The target is a DUF2384 domain-containing protein from Microvirga.

Target sequence: MSAAPAASIQSHDAAIVAKAVSRAAERLGLPGKVLGATIGLSEPSISRLKKGSYVLAPDSKSFELAILFLRAYRSLDAIVGGDATVAGRWLNSFNTALNARPVDAIQRITGLYQIIEYLDSRRAPL

Starting nanobody sequence: QVQLQQSGGGLVQAGGSLRLSCAASGRTSSYYIEGWFRQAPGKEREFVGGIIKKLEFETYADSVRGRFTISRDDAKATVYLQMNSLKPEDTAVYYCATGGGGRSVYDPGYYDIWGQGTQVTVSS

Predicted starting complex, target first:
């Protein structure tokens, strides 16, 4: 009996996502308060997440927001060629197309979607 | 093959302005990180500023921030470096660069395509 593919987002996948979120936030220089607002977790929960002691449940709203955050991060990272310093500076600079600093926009679900759409449309290959 | 052709340098008095141009030819639609560097006699090539077209984003070295501005004309595939309030310390050969990848866009080793260089001389 083979396992259903969509249900394979189990405890080990949740741990992978949590680690990836923590790594991405560290590389971007995101304060815990900002990351918490982005994925819907309190600052204490973010602290536990970064230490590997917070269970990010796969069926939670925070897990879904974490996946969206990682999508944005991967697109940004690809555009800047892996330069996290440039990525962080872009996040903190006002963007006229978004009418906001991206770091502020990602803290609201509508803004996070706008950032994903913005970055995905600009990630076009050669 | 992408090639970068520079123009616009010269001699100017301190406090003056110059505009450098860097025109790209070849397959340029995918080159979205474009940098400016300079090299004074006896010194290593240093970062001046850069533009990331796809992010509508510019970054500058602290020594030129507020005085230099990068802009891009997509129709001409040309990047400009507007240099205002020039100082004798700005005297150098200026290079534009693009392409590549690596650790940091601030590092000359990030770029694999370079313009030929344009002399800028600022007299006191």
């Amino acid at each position: 009996m083979s396992a259903a593919p969509a249900a394979s987002i189990q405890s080990h996948d949740a741990a992978i996502v949590a680690k990836a979120v923590s790594r991405a936030a560290e590389r971007l220089g995101l304060p815990g308060k900002v990351l918490g607002a982005t994925i819907g977790l309190s600052e204490p929960s973010i602290s536990r997440l970064k230490k590997g002691s917070y269970v990010l449940a796969p069926d939670s709203k925070s897990f879904e927001l974490a996946i969206l955050f990682l999508r944005a991060y991967r697109s940004l990272d690809a555009i800047v060629g892996g330069d996290a310093t440039v990525a962080g500076r872009w996040l903190n600079s006002f963007n006229t197309a978004l009418n906001a600093r991206p770091v502020d926009a990602i803290q609201r679900i509508t803004g996070l979607y706008q950032i994903i759409e913005y970055l995905d449309s600009r990630r076009a290959p050669l | 093959q992408v090639q970068l052709q520079q123009s616009g340098g010269g001699l100017v008095q301190a406090g003056g302005s110059l505009r450098l141009s860097c025109a790209a030819s070849g397959r340029t639609s995918s080159y979205y990180i474009e940098g400016w560097f300079r090299q004074a006699p006896g010194k290593e090539r240093e970062f001046v500023g850069g533009i990331i077209k796809k992010l509508e984003f510019e970054t500058y070295a602290d020594s030129v921030r507020g005085r230099f501005t990068i802009s891009r004309d997509d129709a001409k595939a040309t990047v400009y470096l507007q240099m205002n309030s020039l100082k004798p310390e700005d005297t150098a050969v200026y290079y534009c660069a693009t392409g590549g990848g690596g650790r940091s866009v601030y590092d000359p080793g990030y770029y694999d395509i370079w313009g030929q260089g344009t002399q800028v001389t600022v007299s006191s």

Every structure and effect on binding here is a computer prediction, presumably a reasonable guess, and none has been measured.

Round 1 makes Y32F+K54Y+F57V+T59Q. The binder's Tyr32 rests on target Ile79, Lys54 hydrogen-bonds to target Arg122 and Ala124, Phe57 covers target Val86, Arg89, Trp90 and Ser93, and Thr59 hydrogen-bonds to that same arginine. Is predicted binding stronger or weaker?

Weaker, so the starting design remains the incumbent, the best so far. The variant has no reliable placement on the target. Shrinking Phe57 may strip away useful packing, but any of the four changes could be responsible.

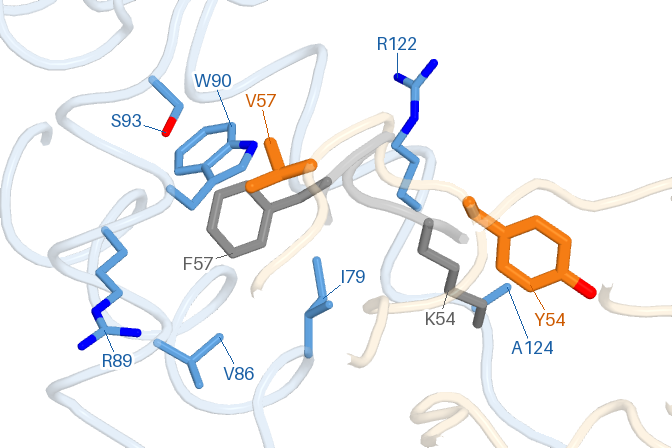
K54Y and F57V overlaid on the earlier pose near target Trp90, Arg122 and Ala124, with old side chains gray, new ones orange and target residues blue. These views use one predicted model apiece and draw its polar contacts as dashes; the description keeps to bonds found in a majority of the models.

Round 2 tries T59L+S104H. The binder's Thr59, in CDR2, hydrogen-bonds to target Arg89, and Ser104, in CDR3, to target Asp83. Is the pair harmful or helpful to the modelled complex?

Helpful, and both changes carry forward. Leu59 lies against target Val86 and Arg89, while His104 only grazes Asp83. Binder Val105 loses its backbone bond to Asp83, and binder Tyr106 leaves Val86. Nonpolar packing on the target helix may outweigh these losses, though neither change is tested alone.

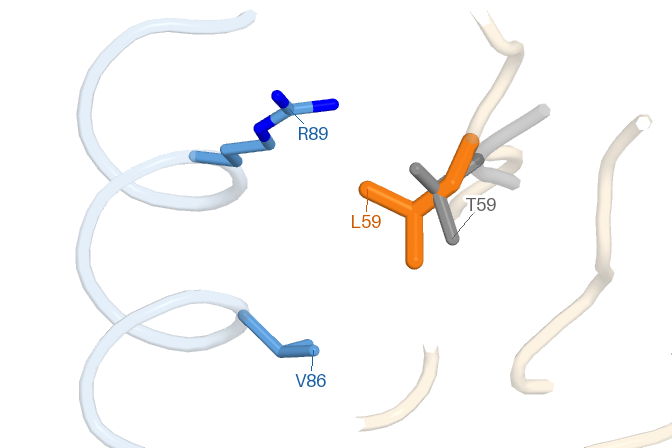
T59L beside target Val86 and Arg89.

Round 3 brings E56Q+L59T. The binder's Glu56 forms a salt bridge with target Arg122 and a hydrogen bond with target Tyr118, while Leu59 leans on target Val86 and Arg89. What does this do to predicted affinity?

Lowers it sharply, leaving no dependable pose. Glutamine cannot form a salt bridge and threonine offers less nonpolar surface than leucine, so either could contribute.

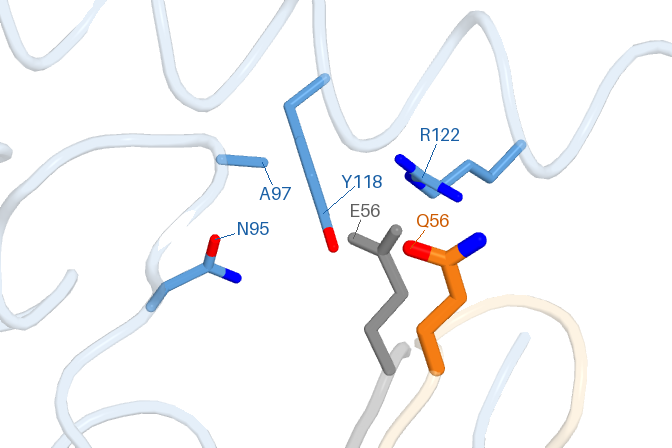
E56Q near target Tyr118 and Arg122.

Round 4 makes Y32N in CDR1, where the incumbent's tyrosine sits against target Val80. Is computed binding better afterward, or not?

Better, and this becomes the incumbent. Asn32 hydrogen-bonds to the backbone of target Ile79, which suggests that a short amide suits this spot better than a bulky ring. Binder Val105 regains its hold on target Asp83, although binder Leu55 loses its contact with target Leu76 and its bond to Trp90, and binder Glu56 its bond to Tyr118.

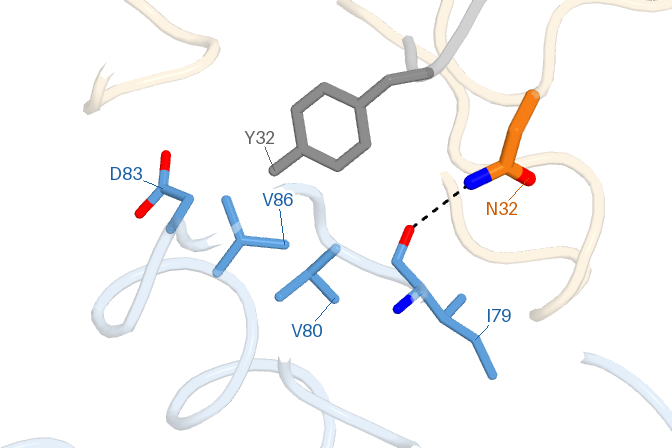
Y32N with target Ile79 and Val80.

Round 5 combines K54D+L55R+F57V+H104E. The binder's Lys54 hydrogen-bonds along target Arg122 to Ala124, Leu55 and Phe57 both press on target Trp90, and His104 skims target Asp83. Should we expect a gain, a loss or no real change in binding?

A large loss, with no credible docking. Plausibly, arginine puts charge on a hydrophobic patch and aspartate cannot donate lysine's hydrogen bonds, but the four effects cannot be separated.

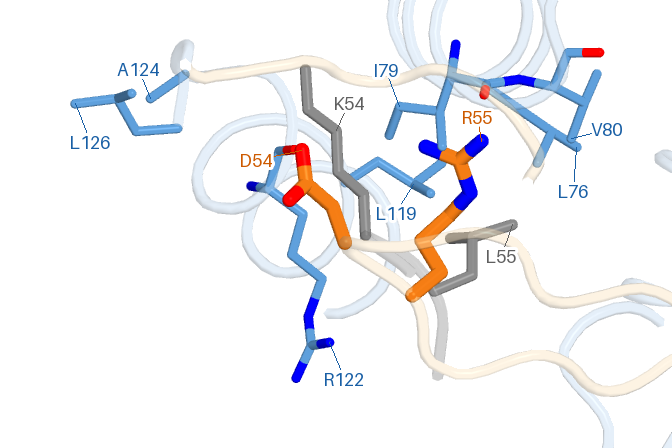
L55R and K54D overlaid on the earlier pose, among target Leu76, Ile79, Arg122 and Ala124.

Round 6 makes I33A, shortening a CDR1 side chain that touches target Val80. Going by the prediction, does it belong in affinity maturation?

No, it seems to undermine binding. Ala33 keeps no lasting contact, and binder Ile52, Val105 and Tyr106 each lose some packing, though Leu55 regains target Leu76. Isoleucine's bulk probably helps seat the neighboring loops.

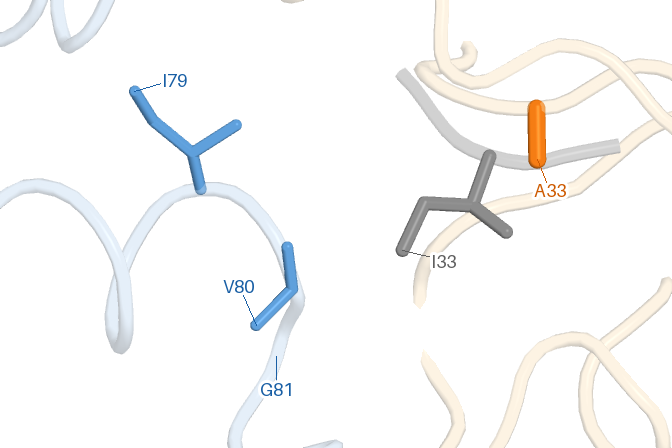
I33A near target Ile79, Val80 and Gly81.

Round 7 pairs I33K+L55V. The binder's Ile33 meets target Val80, and Leu55 nestles against target Ile79 and Trp90. Which word fits the variant's predicted binding, stronger or weaker?

Much weaker, and its position on the target is uncertain. A charge beside Val80 and a shorter reach toward Trp90 could each spoil hydrophobic packing.

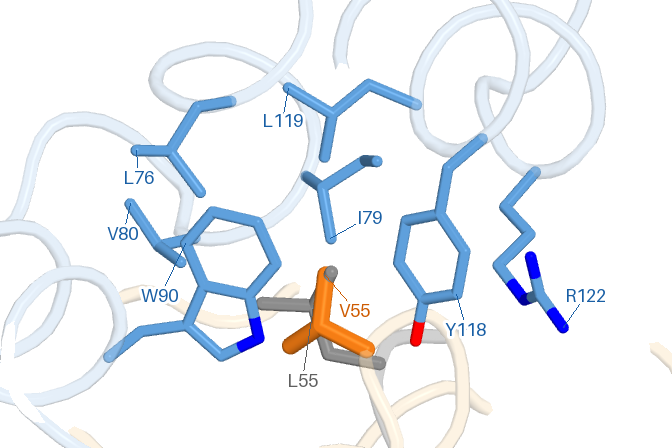
L55V among target Leu76, Ile79 and Trp90.

Round 8 puts G102P into CDR3, where the glycine just brushes target Gly81. Does it help or harm the computed complex?

It harms it. Pro102 settles against Gly81, and binder Leu55 and Glu56 recover earlier contacts, but Val105 lets go of target Asp83 and Tyr106 stops packing against target Arg89. The rigid proline may bend CDR3 away from more useful interactions.

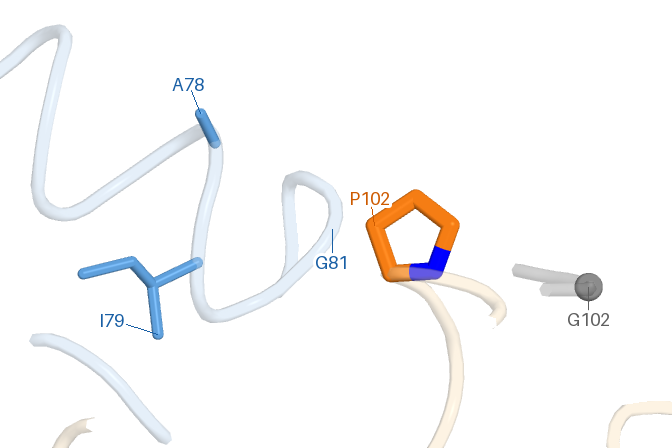
G102P near target Ile79 and Gly81, with the old binder overlaid on the new pose.

Round 9 tries F57A+H104K. The binder's Phe57 spreads over target Arg89, Trp90 and Ser93, whereas His104 hardly reaches target Asp83. What happens to predicted affinity?

It falls steeply, and no trustworthy pose emerges. Loss of the ring is the likelier cause, since a methyl group cannot cover the same stretch of helix, but the lysine may share the blame.

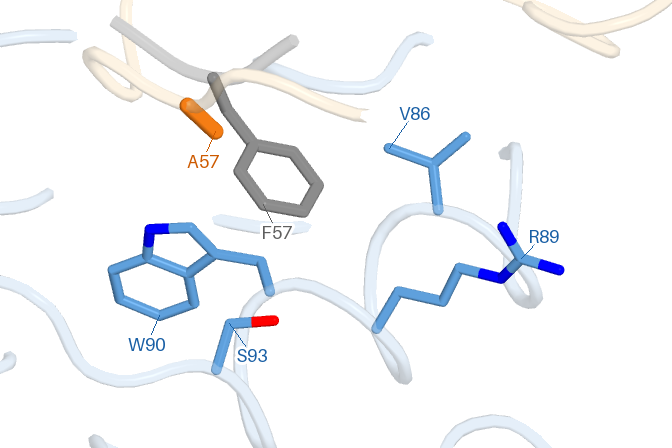
F57A facing target Val86, Arg89, Trp90 and Ser93.

Round 10 makes N32Q+I33A+Y106A+P108E. The binder's Asn32 bonds to target Ile79, Ile33 touches target Val80, and Tyr106 lies along target Thr85, Val86 and Arg89. Binder Pro108 has no regular partner. Is modelled binding better, or not?

It is far worse, with no settled placement. I33A is already unfavorable alone, and removing the tyrosine ring probably adds to the damage.

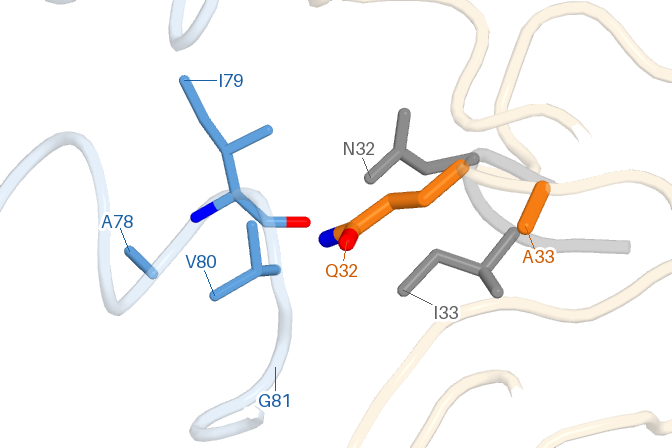
N32Q and I33A beside target Ile79 and Val80.

Round 11 makes L59Y, replacing a binder leucine that rests on target Val86. Is the prediction a gain, a loss or no real change in binding?

No real change, so the incumbent keeps leucine. Tyr59 also rests on Val86, suggesting that either side chain supplies enough nonpolar surface. Binder Ile52 picks up target Val80, while Tyr106 loses packing against target Arg89.

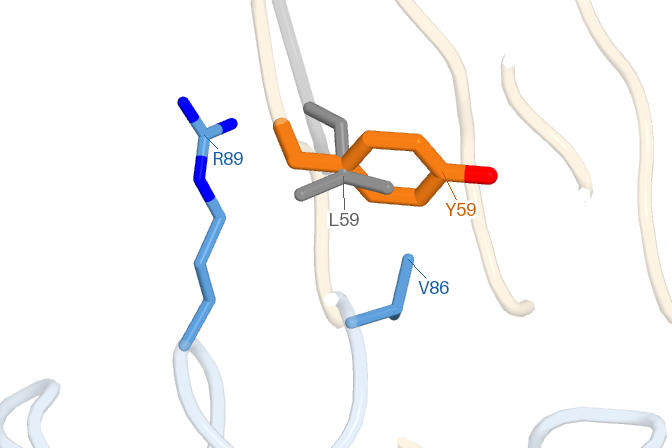
L59Y with target Val86 and Arg89.

Round 12 combines E58A+L59Y+G101R+D107T. Of the four binder residues, only Leu59 has a steady partner, target Val86. Do the predictions support taking this set into affinity maturation?

Yes, it seems to boost binding, and all four changes enter the incumbent. Tyr59 stays on Val86, and the other three still make no lasting contact. Elsewhere, binder Ile52, Arg103 and Tyr106 gain packing against target Ile79, Gly82 and Asp83, respectively. Since L59Y alone is neutral, altered loop shape or charge may matter, but the contacts do not single out a cause.

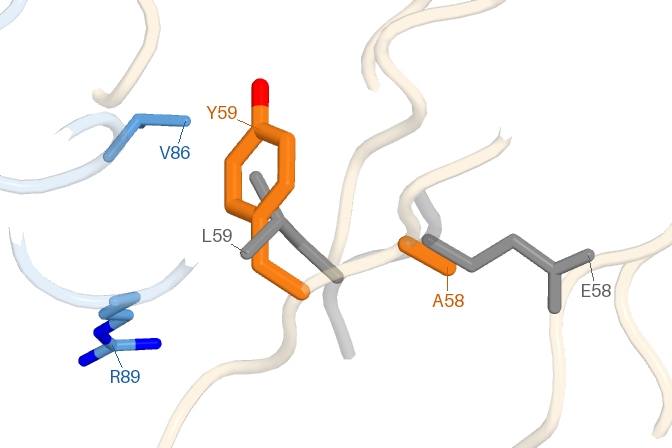
L59Y and E58A near target Val86 and Arg89.

Round 13 pairs N32Q+E56A. The binder's Asn32 bonds to the backbone of target Ile79, while Glu56 now only grazes target Arg122. Is binding expected to be stronger or weaker?

Far weaker. Gln32 scarcely meets Ile79, and Ala56 holds no contact. Binder Ile52 also leaves Ile79, and Lys54 loses target Ala124 and Leu126. The longer amide may fit poorly, though this pair cannot establish that.

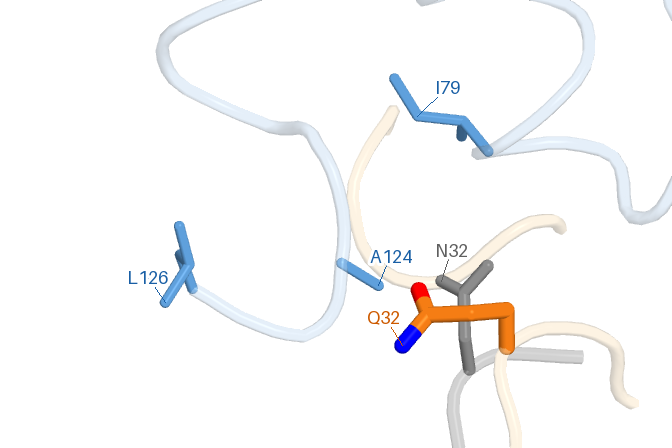
N32Q with target Ile79, Ala124 and Leu126.

Round 14 makes I33A+K53R+G99L+Y106G. The binder's Ile33 touches target Val80, Lys53 touches target Leu126, and Gly99 has no steady partner. Binder Tyr106 spans target Asp83, Thr85, Val86 and Arg89, hydrogen-bonding to the last. Is the set helpful or harmful to the predicted complex?

Very harmful. Arg53 keeps Leu126, but Ala33 and Leu99 hold nothing, and Gly106 merely brushes Asp83. A new salt bridge from binder Asp62 to Arg89 apparently cannot make up for the missing packing.

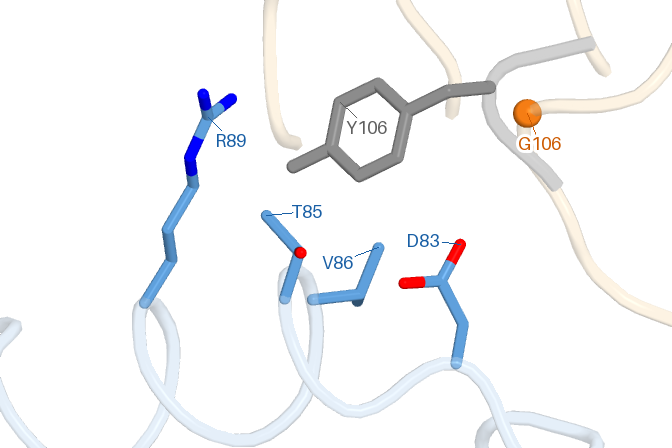
Y106G by target Asp83, Thr85, Val86 and Arg89.

Round 15 applies G102P to the current incumbent, whose Gly102 still lightly touches target Gly81. What does it do to computed affinity here?

Lowers it greatly. Pro102 again lies against Gly81, while binder Ile33, Ile52 and Tyr106 lose target Val80, Ile79 and Asp83, respectively. Losses in two backgrounds suggest that this loop needs glycine's backbone freedom, or at least cannot accommodate proline.

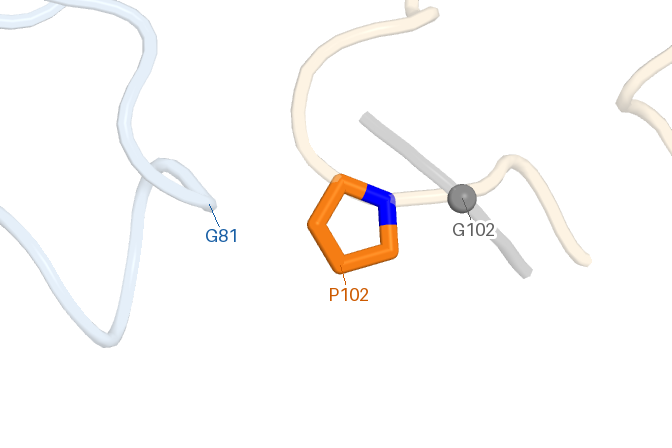
G102P beside target Gly81, with the old binder overlaid on the new pose.

Round 16 joins N32Q+G102P, replacing the binder asparagine bonded to target Ile79 and the glycine next to target Gly81. Is predicted binding better with both, or not?

Much worse, and no convincing pose is found. The proline probably strains CDR3 as before, and glutamine offers no rescue.

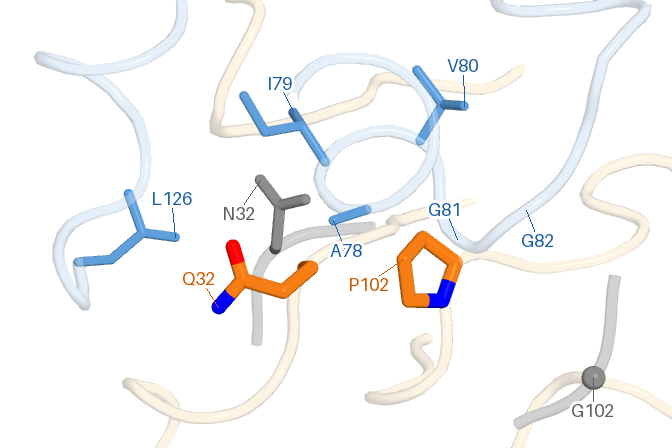
G102P and N32Q overlaid on the earlier pose, near target Ile79, Gly81 and Leu126.

Round 17 isolates N32Q, lengthening by one methylene the binder side chain that bonds to target Ile79's backbone. Gain, loss or no real change in modelled binding?

A large loss. Gln32 has no stable contact. Binder Ile52 shifts from target Ile79 to Val80, and binder Lys53 and Lys54 both lose target Leu126. The amide group is the same, so length is the likely problem: a backbone partner has little freedom to adjust.

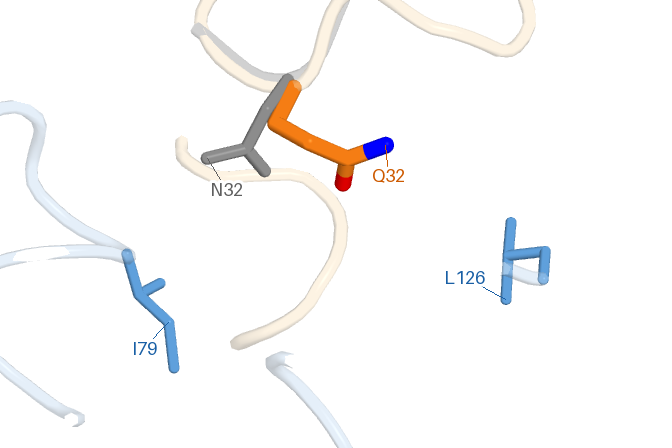
N32Q near target Ile79 and Leu126.

Round 18 makes F57L+G102H+V105E+Y106D. The binder's Phe57 and Tyr106 share target Val86 and Arg89, Gly102 skims target Gly81, and Val105 holds target Asp83 through packing and a backbone bond. Should these changes go into affinity maturation?

No, they are predicted to undermine binding severely, leaving no reliable pose. Removing two aromatic rings and adding two acids near Asp83 could both hurt, though no single change can be blamed.

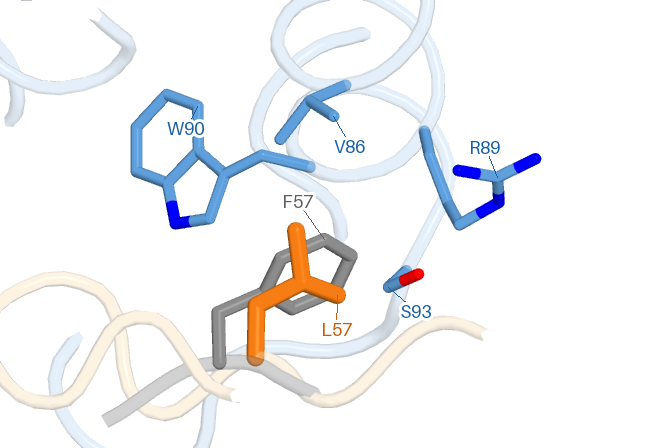
F57L opposite target Val86, Arg89, Trp90 and Ser93.

The best design overall is the incumbent from round 12, which carries Y32N+E58A+T59Y+G101R+S104H+D107T relative to the start. Its predicted binding is far better than the starting nanobody's, and its interface is modelled with moderate confidence.

Final sequence: QVQLQQSGGGLVQAGGSLRLSCAASGRTSSYNIEGWFRQAPGKEREFVGGIIKKLEFAYYADSVRGRFTISRDDAKATVYLQMNSLKPEDTAVYYCATGGRGRHVYTPGYYDIWGQGTQVTVSS

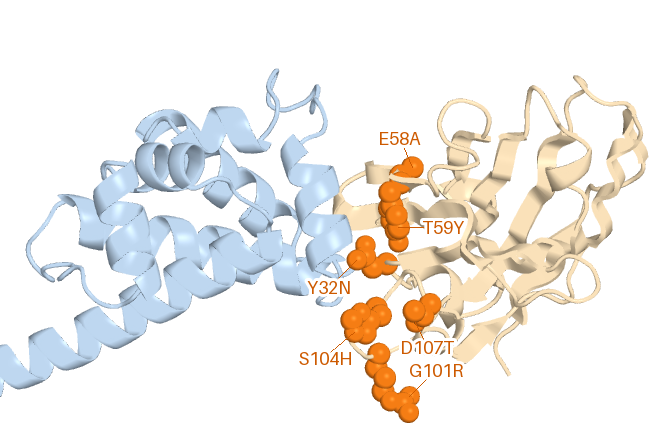
The whole final complex, with the target pale blue, the binder pale orange and side chains that differ from the start as orange spheres.

The predictions favor a binder that covers target Ile79, Val80, Val86 and Trp90 with hydrophobic side chains, here Ile33, Ile52, Leu55 and Phe57. Binder position 59 accepts leucine or tyrosine, and Tyr106 supplies both a broad ring and a hydrogen bond to target Arg89. Around this core, the favored design makes hydrogen bonds involving backbone: the short Asn32 to target Ile79, Lys54 to target Arg122 through Ala124, and Val105 to target Asp83.

Single changes argue most clearly against glutamine at binder position 32, alanine at 33 and proline at 102. With less certainty, because the evidence comes from combined changes, the predictions also disfavor shrinking Leu55, Phe57 or Tyr106, putting charge on the hydrophobic patch, and placing acids near target Asp83.